The starting design is an antibody Fv that the modelling cannot place in any reliable position on its target, a sulfurtransferase. All structures and binding effects described here are computed, and none has been measured in a lab.

Target: MADTIEVDGKQFAVDEEGYLSNLNDWVPGVADVMAKQDNLELTEEHWDIINFLREYYEEYQIAPAVRVLTKAVGKKLGKEKGNSKYLYSLFPYGPAKQACRFAGLPKPTGCV

Starting design: VH: QVQLQESGPGLVKPSETLSLTCTVSGFSVSSYYLHWVRQAPGKGLEWLGVIRSSGKTYYNTPFTSRLTISVDTSKNQFSLKLSSVTAADTAVYYCARTDVRGDTHWGQGTLVTVSS VL: EIVLTQSPDFQSVTPKEKVTITCRASQSVRNTLHWYQQKPDQSPKLLIKHASTLESGIPSRFSGSGSGTDFTLTINSLEAEDAATYYCQQSYSPKWTFGQGTKLEIK

Computed backbone of the complex, before any changes:
Amino acid sequence: MADTIEVDGKQFAVDEEGYLSNLNDWVPGVADVMAKQDNLELTEEHWDIINFLREYYEEYQIAPAVRVLTKAVGKKLGKEKGNSKYLYSLFPYGPAKQACRFAGLPKPTGCV
Amino acid sequence: QVQLQESGPGLVKPSETLSLTCTVSGFSVSSYYLHWVRQAPGKGLEWLGVIRSSGKTYYNTPFTSRLTISVDTSKNQFSLKLSSVTAADTAVYYCARTDVRGDTHWGQGTLVTVSS
Amino acid sequence: EIVLTQSPDFQSVTPKEKVTITCRASQSVRNTLHWYQQKPDQSPKLLIKHASTLESGIPSRFSGSGSGTDFTLTINSLEAEDAATYYCQQSYSPKWTFGQGTKLEIK
Repeated sequence: MADTIEVDGKQFAVDEEGYLSNLNDWVPGVADVMAKQDNLELTEEHWDIINFLREYYEEYQIAPAVRVLTKAVGKKLGKEKGNSKYLYSLFPYGPAKQACRFAGLPKPTGCV
Repeated sequence: QVQLQESGPGLVKPSETLSLTCTVSGFSVSSYYLHWVRQAPGKGLEWLGVIRSSGKTYYNTPFTSRLTISVDTSKNQFSLKLSSVTAADTAVYYCARTDVRGDTHWGQGTLVTVSS
Repeated sequence: EIVLTQSPDFQSVTPKEKVTITCRASQSVRNTLHWYQQKPDQSPKLLIKHASTLESGIPSRFSGSGSGTDFTLTINSLEAEDAATYYCQQSYSPKWTFGQGTKLEIK
């Protein structure tokens, strides 16, 4: 894990698992840099989930684990997106873990 | 309900320090990116820099040696200091905040004239 | 630095006509491109956020489109009060940048 990531010449501190150390430092460019570290190119479908998560966290102050994420996505974005198969197709290393990390949220509860 | 108001001297002498305060209401400075932007007469908008309540700042490159942005969470204020001003620093100065979704609120602006 | 280049710099327009203003970014900013209207002696007013989302209270004659590097602001039936300067702005980076502005005047 790098101690920092860089966006437009600015350094952002990350923890040993790659989560932002200061969650309120997040800007959209952080998600792209983190995704590139995982060899992912973010699509509009990824950004739908990332944006949803940032709104979710602003309202509830909780980084949702995969079961909660799946249900909440199903309610907001429809059942065709609120399922495990779809979410893992976007975030193969773990929908809750990867998506929360890219969204500048804390590590989801229940991810060991 | 969200309001930002710039205050400070309207006239500053060349080589002195321009100092402005943004007083905010309807939100806490600790929860947002807090920006300063200026606009010289007849010119476009020029971003100066940004601060978080942690004290972390990012400044526009031409201003890195002269600009200080600070925050006072107890007063719900943030401020701008621009040293060694010249006539080129004459502008309307705006404070603004943005949340994590990109929603932005601006102050009314205050004109600062640098006159020798 | 992410450079935003608007076109045109200036346009003299007739009421009720359609107006199109473009903004080109030097690198992808995804959809984090915003449009502002500024009338003389006023602060900038947000019109469109995230490329295409109309801000609350803004007339529906305003619309935005685009993603990545190429963005468009459209005014479908220009009204006299739309005479103003329009700016694009990106928030993809912690360092904001603005386009140089497009001034619209009424013929």

Residues are numbered sequentially along each chain, not by an antibody scheme. Each mutation is made on the working design, the best one so far, and compared with it.

## Design 1: heavy-chain Y33S

The Y33S variant shows reduced predicted binding. It trades an aromatic ring in CDR-H1 for a small polar side chain, but neither version docks reliably, so contacts cannot explain the drop. Tyr33 stays.

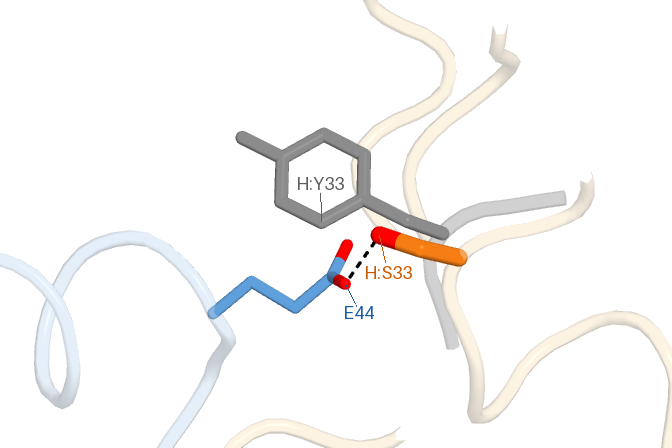
Heavy-chain Y33S near target Glu44, with the old binder laid onto the new pose (old side chain gray, new one orange, target residues blue). Each close-up shows one of several predicted models, with close polar atoms joined by dashes; the text follows the consensus of the predictions, so the two can differ.

## Design 2: light-chain T32Y

The T32Y variant is predicted to bind the target better. The Fv now settles into a defined position, with the new CDR-L1 tyrosine lying against target Pro28 and Trp47 and hydrogen bonding to target Asn51. Proline and tryptophan offer good surfaces for an aromatic ring, which probably helps anchor the loop. T32Y joins the working design.

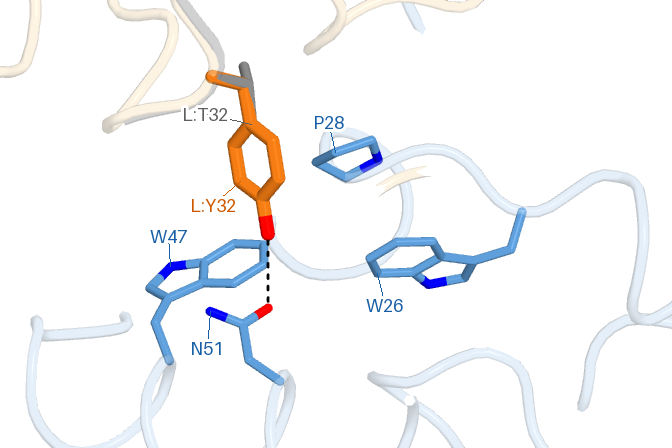
Light-chain T32Y with target Trp26, Pro28, Trp47 and Asn51.

## Design 3: light-chain Y92F

With Y92F, the binder is expected to bind far worse. In CDR-L3, Tyr92 rests against target Pro28, Gly29 and Asp32, with a hydrogen bond to that aspartate and a backbone-to-backbone one to the glycine. Phenylalanine lacks only the hydroxyl, yet reliable docking is lost, suggesting that the bond to target Asp32 matters a lot. Tyr92 stays.

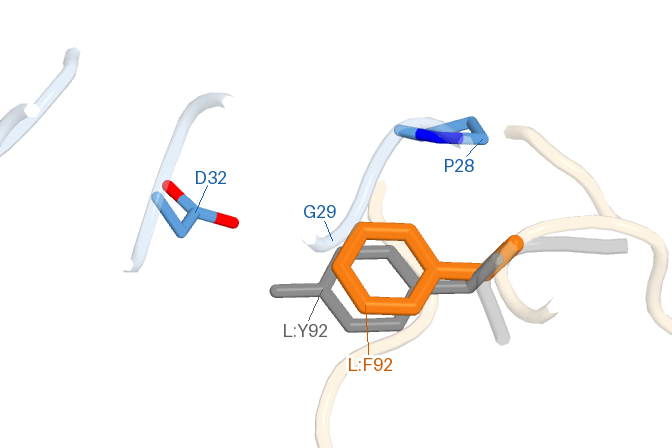
Light-chain Y92F laid onto the earlier pose, with target Pro28, Gly29 and Asp32.

## Design 4: heavy-chain Y58R

What Y58R does, basically, is reduce predicted binding. Tyr58 in CDR-H2 leans on target Lys10, whereas arginine only grazes target Asp25 and Val27, perhaps because a positive charge makes a poor neighbour for lysine. Elsewhere, heavy-chain Arg52 gains contact with target Asn24, and heavy-chain Arg101 loses its salt bridge to target Glu58. The mutation is dropped.

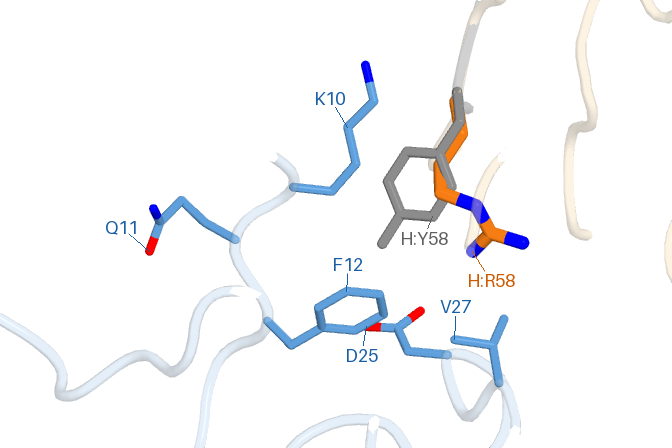
Heavy-chain Y58R with target Lys10, Gln11, Phe12, Asp25 and Val27.

## Design 5: light-chain Y32M

The Y32M variant shows weaker computed binding. Methionine still covers target Pro28 and Trp47, but the hydrogen bond to target Asn51 goes, so hydrophobic contact alone seems insufficient to match tyrosine.

Heavy-chain Lys56 picks up contact with target Lys10, while heavy-chain Arg101 loses its salt bridge to target Glu58. Light-chain Arg30 and Tyr92 also lose their hydrogen bonds to the target backbone, at Leu42 and Gly29 respectively. The tyrosine stays.

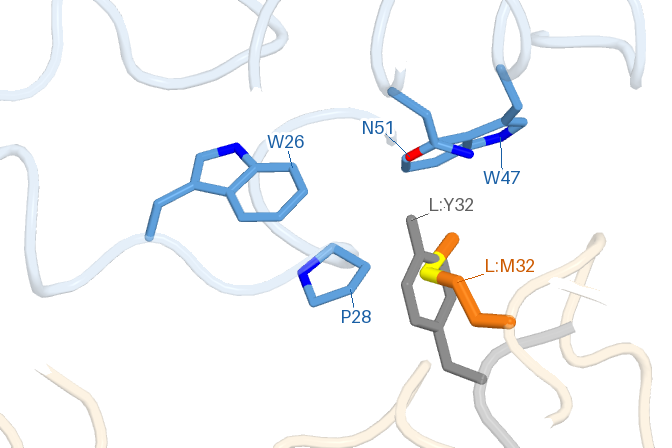
Light-chain Y32M with target Trp26, Pro28, Trp47 and Asn51.

## Design 6: light-chain R30T

The R30T variant binds far worse in the model. Arg30 in CDR-L1 forms salt bridges with target Asp32 and Glu41, hydrogen bonds to the backbone of target Leu42, and lies along target Trp47. Threonine has neither the charge nor the reach, which likely explains why the Fv no longer finds a clear position. Arg30 stays.

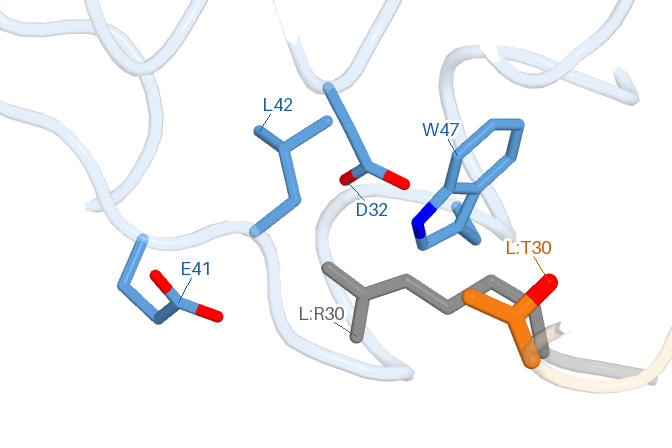
Light-chain R30T laid onto the earlier pose, with target Asp32, Glu41, Leu42 and Trp47.

## Design 7: light-chain Y32R

If Y32R is made, binding is predicted to be far worse. Tyrosine's fit against target Pro28, Trp47 and Asn51 gives way to a complex too uncertain to read. Arginine can donate hydrogen bonds, but a flexible, charged side chain is probably a poor substitute for a ring on this largely nonpolar patch. The working design is unchanged.

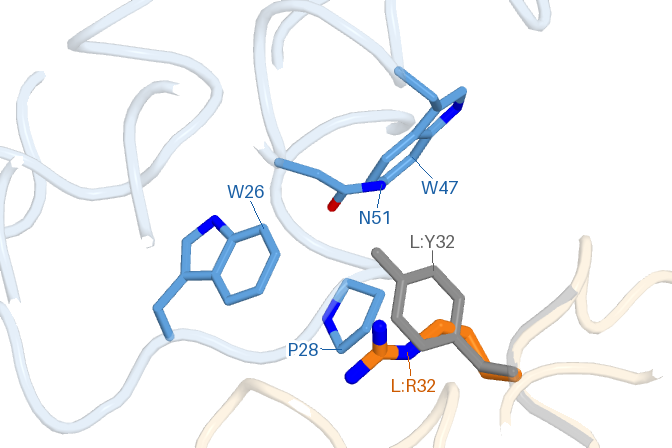
Light-chain Y32R laid onto the earlier pose, with target Trp26, Pro28, Trp47 and Asn51.

## Design 8: light-chain R30N

What R30N does is cut predicted binding sharply. As with threonine, no dependable docking remains. Asparagine is short and neutral, so it cannot reproduce arginine's salt bridges to target Asp32 and Glu41, and polarity alone is apparently not enough. Arg30 is kept.

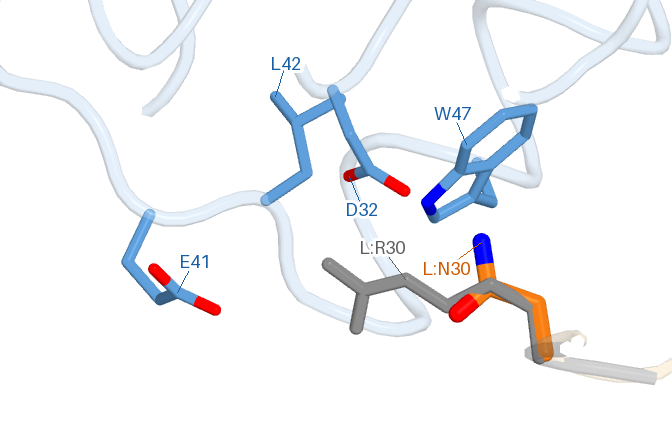
Light-chain R30N laid onto the earlier pose, with target Asp32, Glu41, Leu42 and Trp47.

## Design 9: heavy-chain Y58L

The Y58L variant shows roughly unchanged predicted binding. Where tyrosine rests on target Lys10, leucine just brushes target Asp8, Gly9 and Lys10. The position seems to tolerate a nonpolar replacement better than it does arginine, but with no clear gain, the working design keeps Tyr58.

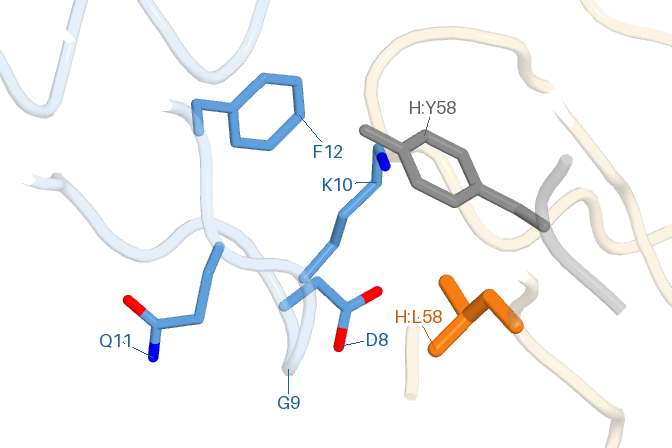
Heavy-chain Y58L with target Asp8, Gly9, Lys10, Gln11 and Phe12.

## Design 10: light-chain N31K

The N31K variant is computed to bind better. Neither residue makes lasting contact with the target from this CDR-L1 position, and the salt bridge from heavy-chain Arg101 to target Glu58 is lost, so the contacts don't explain the gain. Longer-range attraction to the acidic target surface is one possibility. N31K is carried forward.

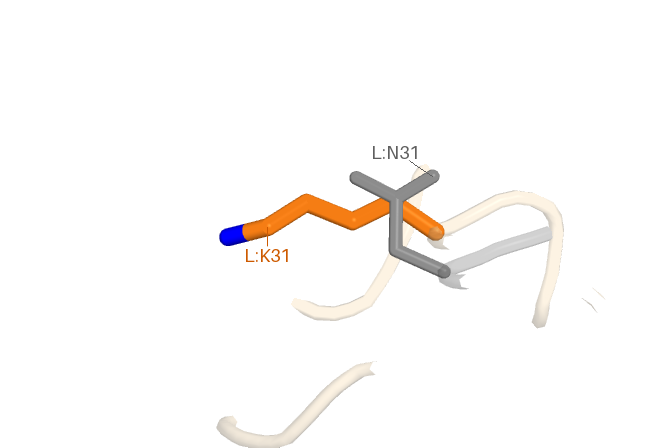
Light-chain N31K, with no target residue close enough to draw.

## Design 11: light-chain S93R

With S93R, the binder is expected to bind much worse. Ser93 in CDR-L3 sits against target Asp8 and hydrogen bonds to it. Arginine beside an aspartate sounds attractive, but the variant cannot be placed reliably, plausibly because there is no room for so long a side chain. Ser93 stays.

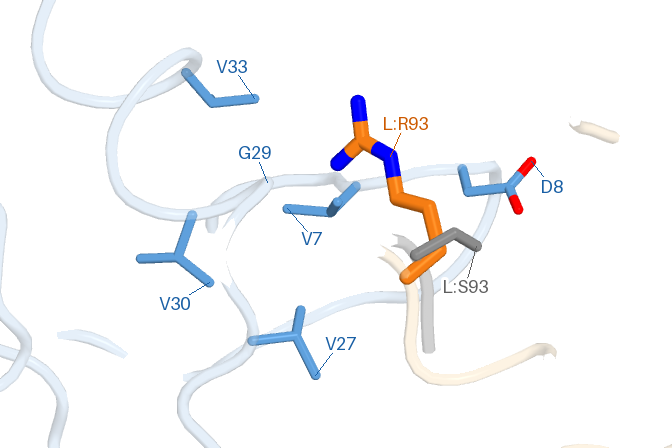
Light-chain S93R laid onto the earlier pose, with target Val7, Asp8, Val27, Gly29, Val30 and Val33.

## Design 12: light-chain Y32L

Y32L, basically, causes a large drop in predicted binding. Leucine keeps contact with target Pro28 and Trp47 but cannot hydrogen bond to target Asn51, and the Fv shifts. Light-chain Arg30 loses its salt bridge to target Glu41, and light-chain Tyr92 loses both its packing and its backbone bond with target Gly29.

Heavy-chain Tyr32 gains a hydrogen bond to target Glu58 and heavy-chain Arg52 meets target Asp25, but heavy-chain Asp99 also ends up near that glutamate, where the like charges probably repel. The light-chain tyrosine appears to help orient the whole interface, and it stays.

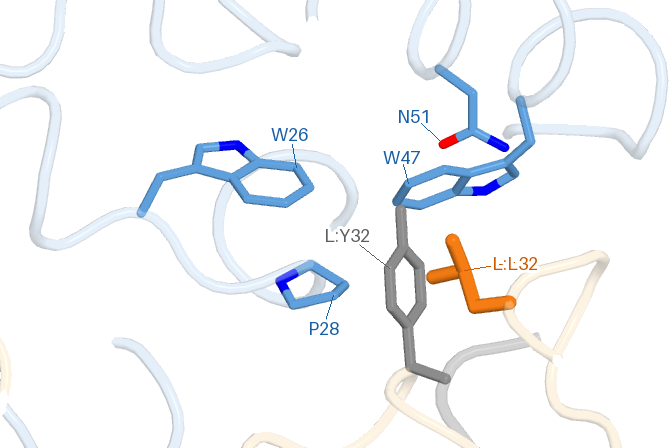
Light-chain Y32L with target Trp26, Pro28, Trp47 and Asn51.

## Design 13: heavy-chain Y58F

The Y58F variant shows improved binding in the model. Both rings lie against target Lys10, so the contacts offer no clear reason. Tyrosine's hydroxyl makes no hydrogen bond to the target here, and removing it may lower the cost of shedding water while preserving the packing. Y58F joins the working design.

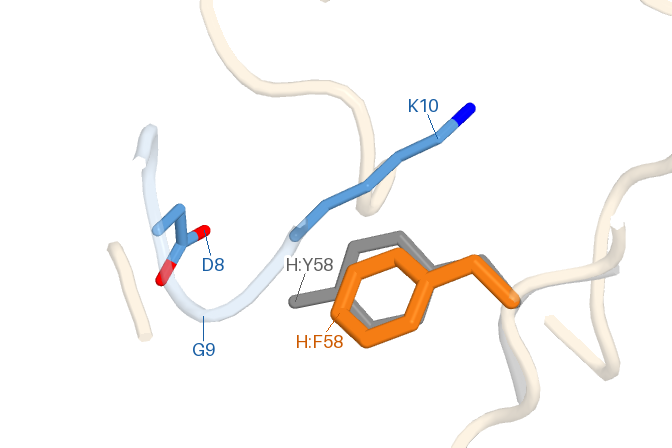
Heavy-chain Y58F with target Asp8, Gly9 and Lys10.

## Design 14: light-chain Y32T

The Y32T variant, which restores the starting residue, is predicted to bind worse. Threonine still touches target Pro28 but gives up target Trp47 and Asn51. With light-chain N31K and heavy-chain Y58F present, the Fv does hold a defined position, though tyrosine's greater reach still seems to count. The reversion is dropped.

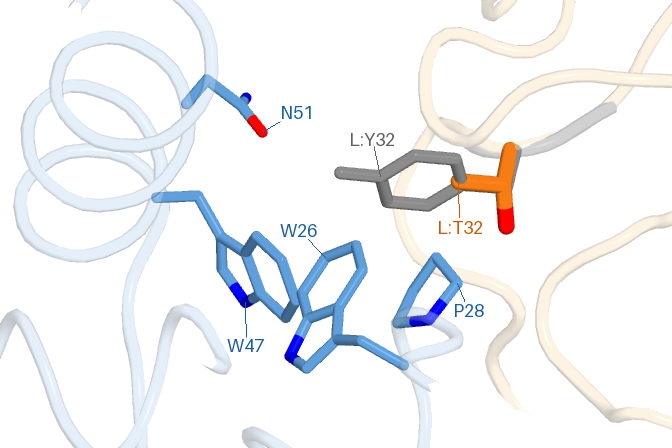
Light-chain Y32T with target Trp26, Pro28, Trp47 and Asn51.

## Design 15: light-chain R30Y

If R30Y is made, modelled binding gets far worse, and the Fv's placement becomes uncertain. Tyrosine could in principle lie against target Trp47, but it cannot form salt bridges with target Asp32 and Glu41. Taken with threonine and asparagine, this points to a need for positive charge that bulk cannot meet. Arg30 remains.

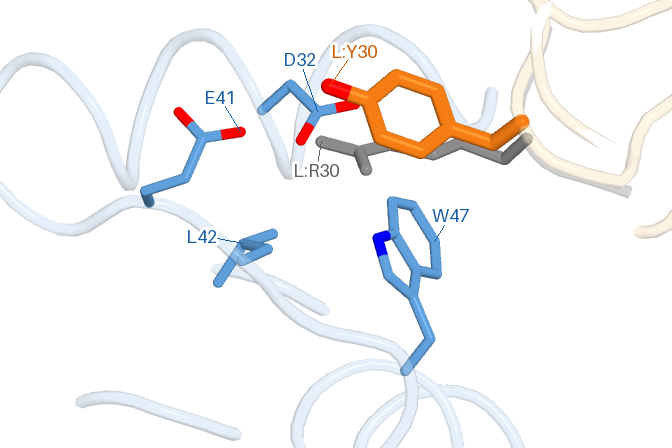
Light-chain R30Y laid onto the earlier pose, with target Asp32, Glu41, Leu42 and Trp47.

## Design 16: light-chain Y92H

What Y92H does is weaken predicted binding severely, leaving no trustworthy docking. Histidine is aromatic and can hydrogen bond, but it is probably too short to cover target Pro28 and Gly29 while reaching target Asp32 as tyrosine does. Tyr92 is kept.

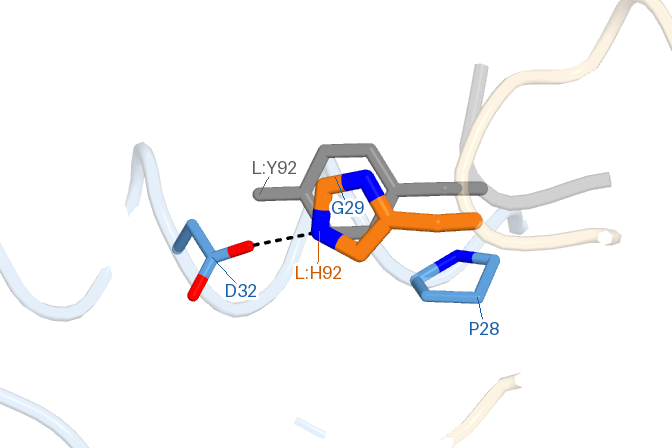
Light-chain Y92H with target Pro28, Gly29 and Asp32.

## Design 17: light-chain K95S

The K95S variant shows stronger predicted binding. Lys95 in CDR-L3 only skims target Asp8, and serine makes similarly light contact with target Asp8 and Lys10. However, the backbone of heavy-chain Tyr59 gains a hydrogen bond to target Lys10. Removing a long, positive neighbour may let that lysine settle against the heavy chain. K95S is carried forward.

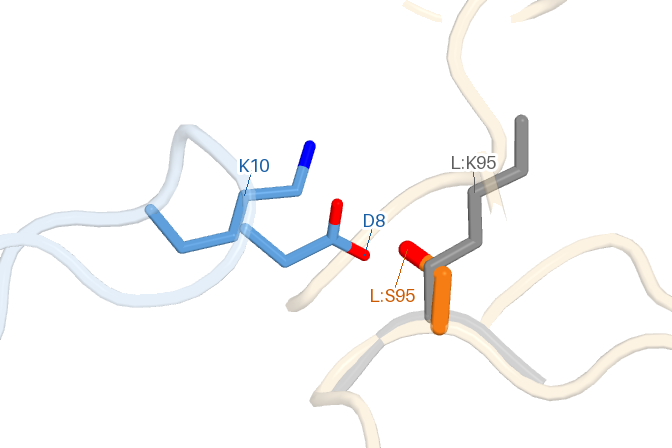
Light-chain K95S with target Asp8 and Lys10.

## The final design and what the target wants

The best design of the series combines light-chain N31K+T32Y+K95S with heavy-chain Y58F. It is predicted to bind far better than the start, with a confidently modelled interface.

Final design: VH: QVQLQESGPGLVKPSETLSLTCTVSGFSVSSYYLHWVRQAPGKGLEWLGVIRSSGKTFYNTPFTSRLTISVDTSKNQFSLKLSSVTAADTAVYYCARTDVRGDTHWGQGTLVTVSS VL: EIVLTQSPDFQSVTPKEKVTITCRASQSVRKYLHWYQQKPDQSPKLLIKHASTLESGIPSRFSGSGSGTDFTLTINSLEAEDAATYYCQQSYSPSWTFGQGTKLEIK

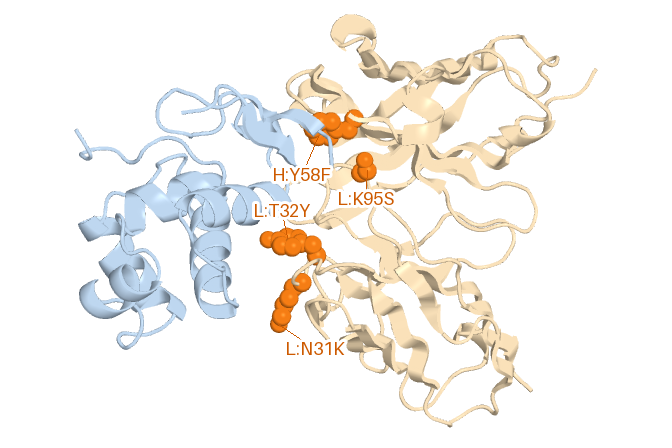
The whole final complex, with the target pale blue, the binder pale orange and the side chains that differ from the start as orange spheres.

The predictions favor an interface built around light-chain Arg30, Tyr32 and Tyr92. Position 30 wants a long, positive side chain for target Asp32 and Glu41. Positions 32 and 92 want both a ring and a hydroxyl, to pack around target Pro28 and hydrogen bond to target Asn51 and Asp32 respectively. Also on the light chain, small serines are favored at 93 and 95 near target Asp8, and lysine at 31. Light-chain Pro94, never varied, nestles among target Val7, Asp8, Lys10, Phe12 and Val27.

On the heavy chain, position 58 prefers an uncharged side chain, and the best of those tried is phenylalanine, against target Lys10 and Phe12. Heavy-chain Tyr33, Arg52, Ser53 and Ser54 supply hydrogen bonds to the target stretch from Asn24 to Trp26, though only Tyr33 is tested here.

The predictions argue against replacing light-chain Arg30, Tyr32 or Tyr92, even by a change as mild as Y92F. They also discourage adding positive charge just because the target is acidic: arginine fares worse at light-chain 32 and 93 and at heavy-chain 58.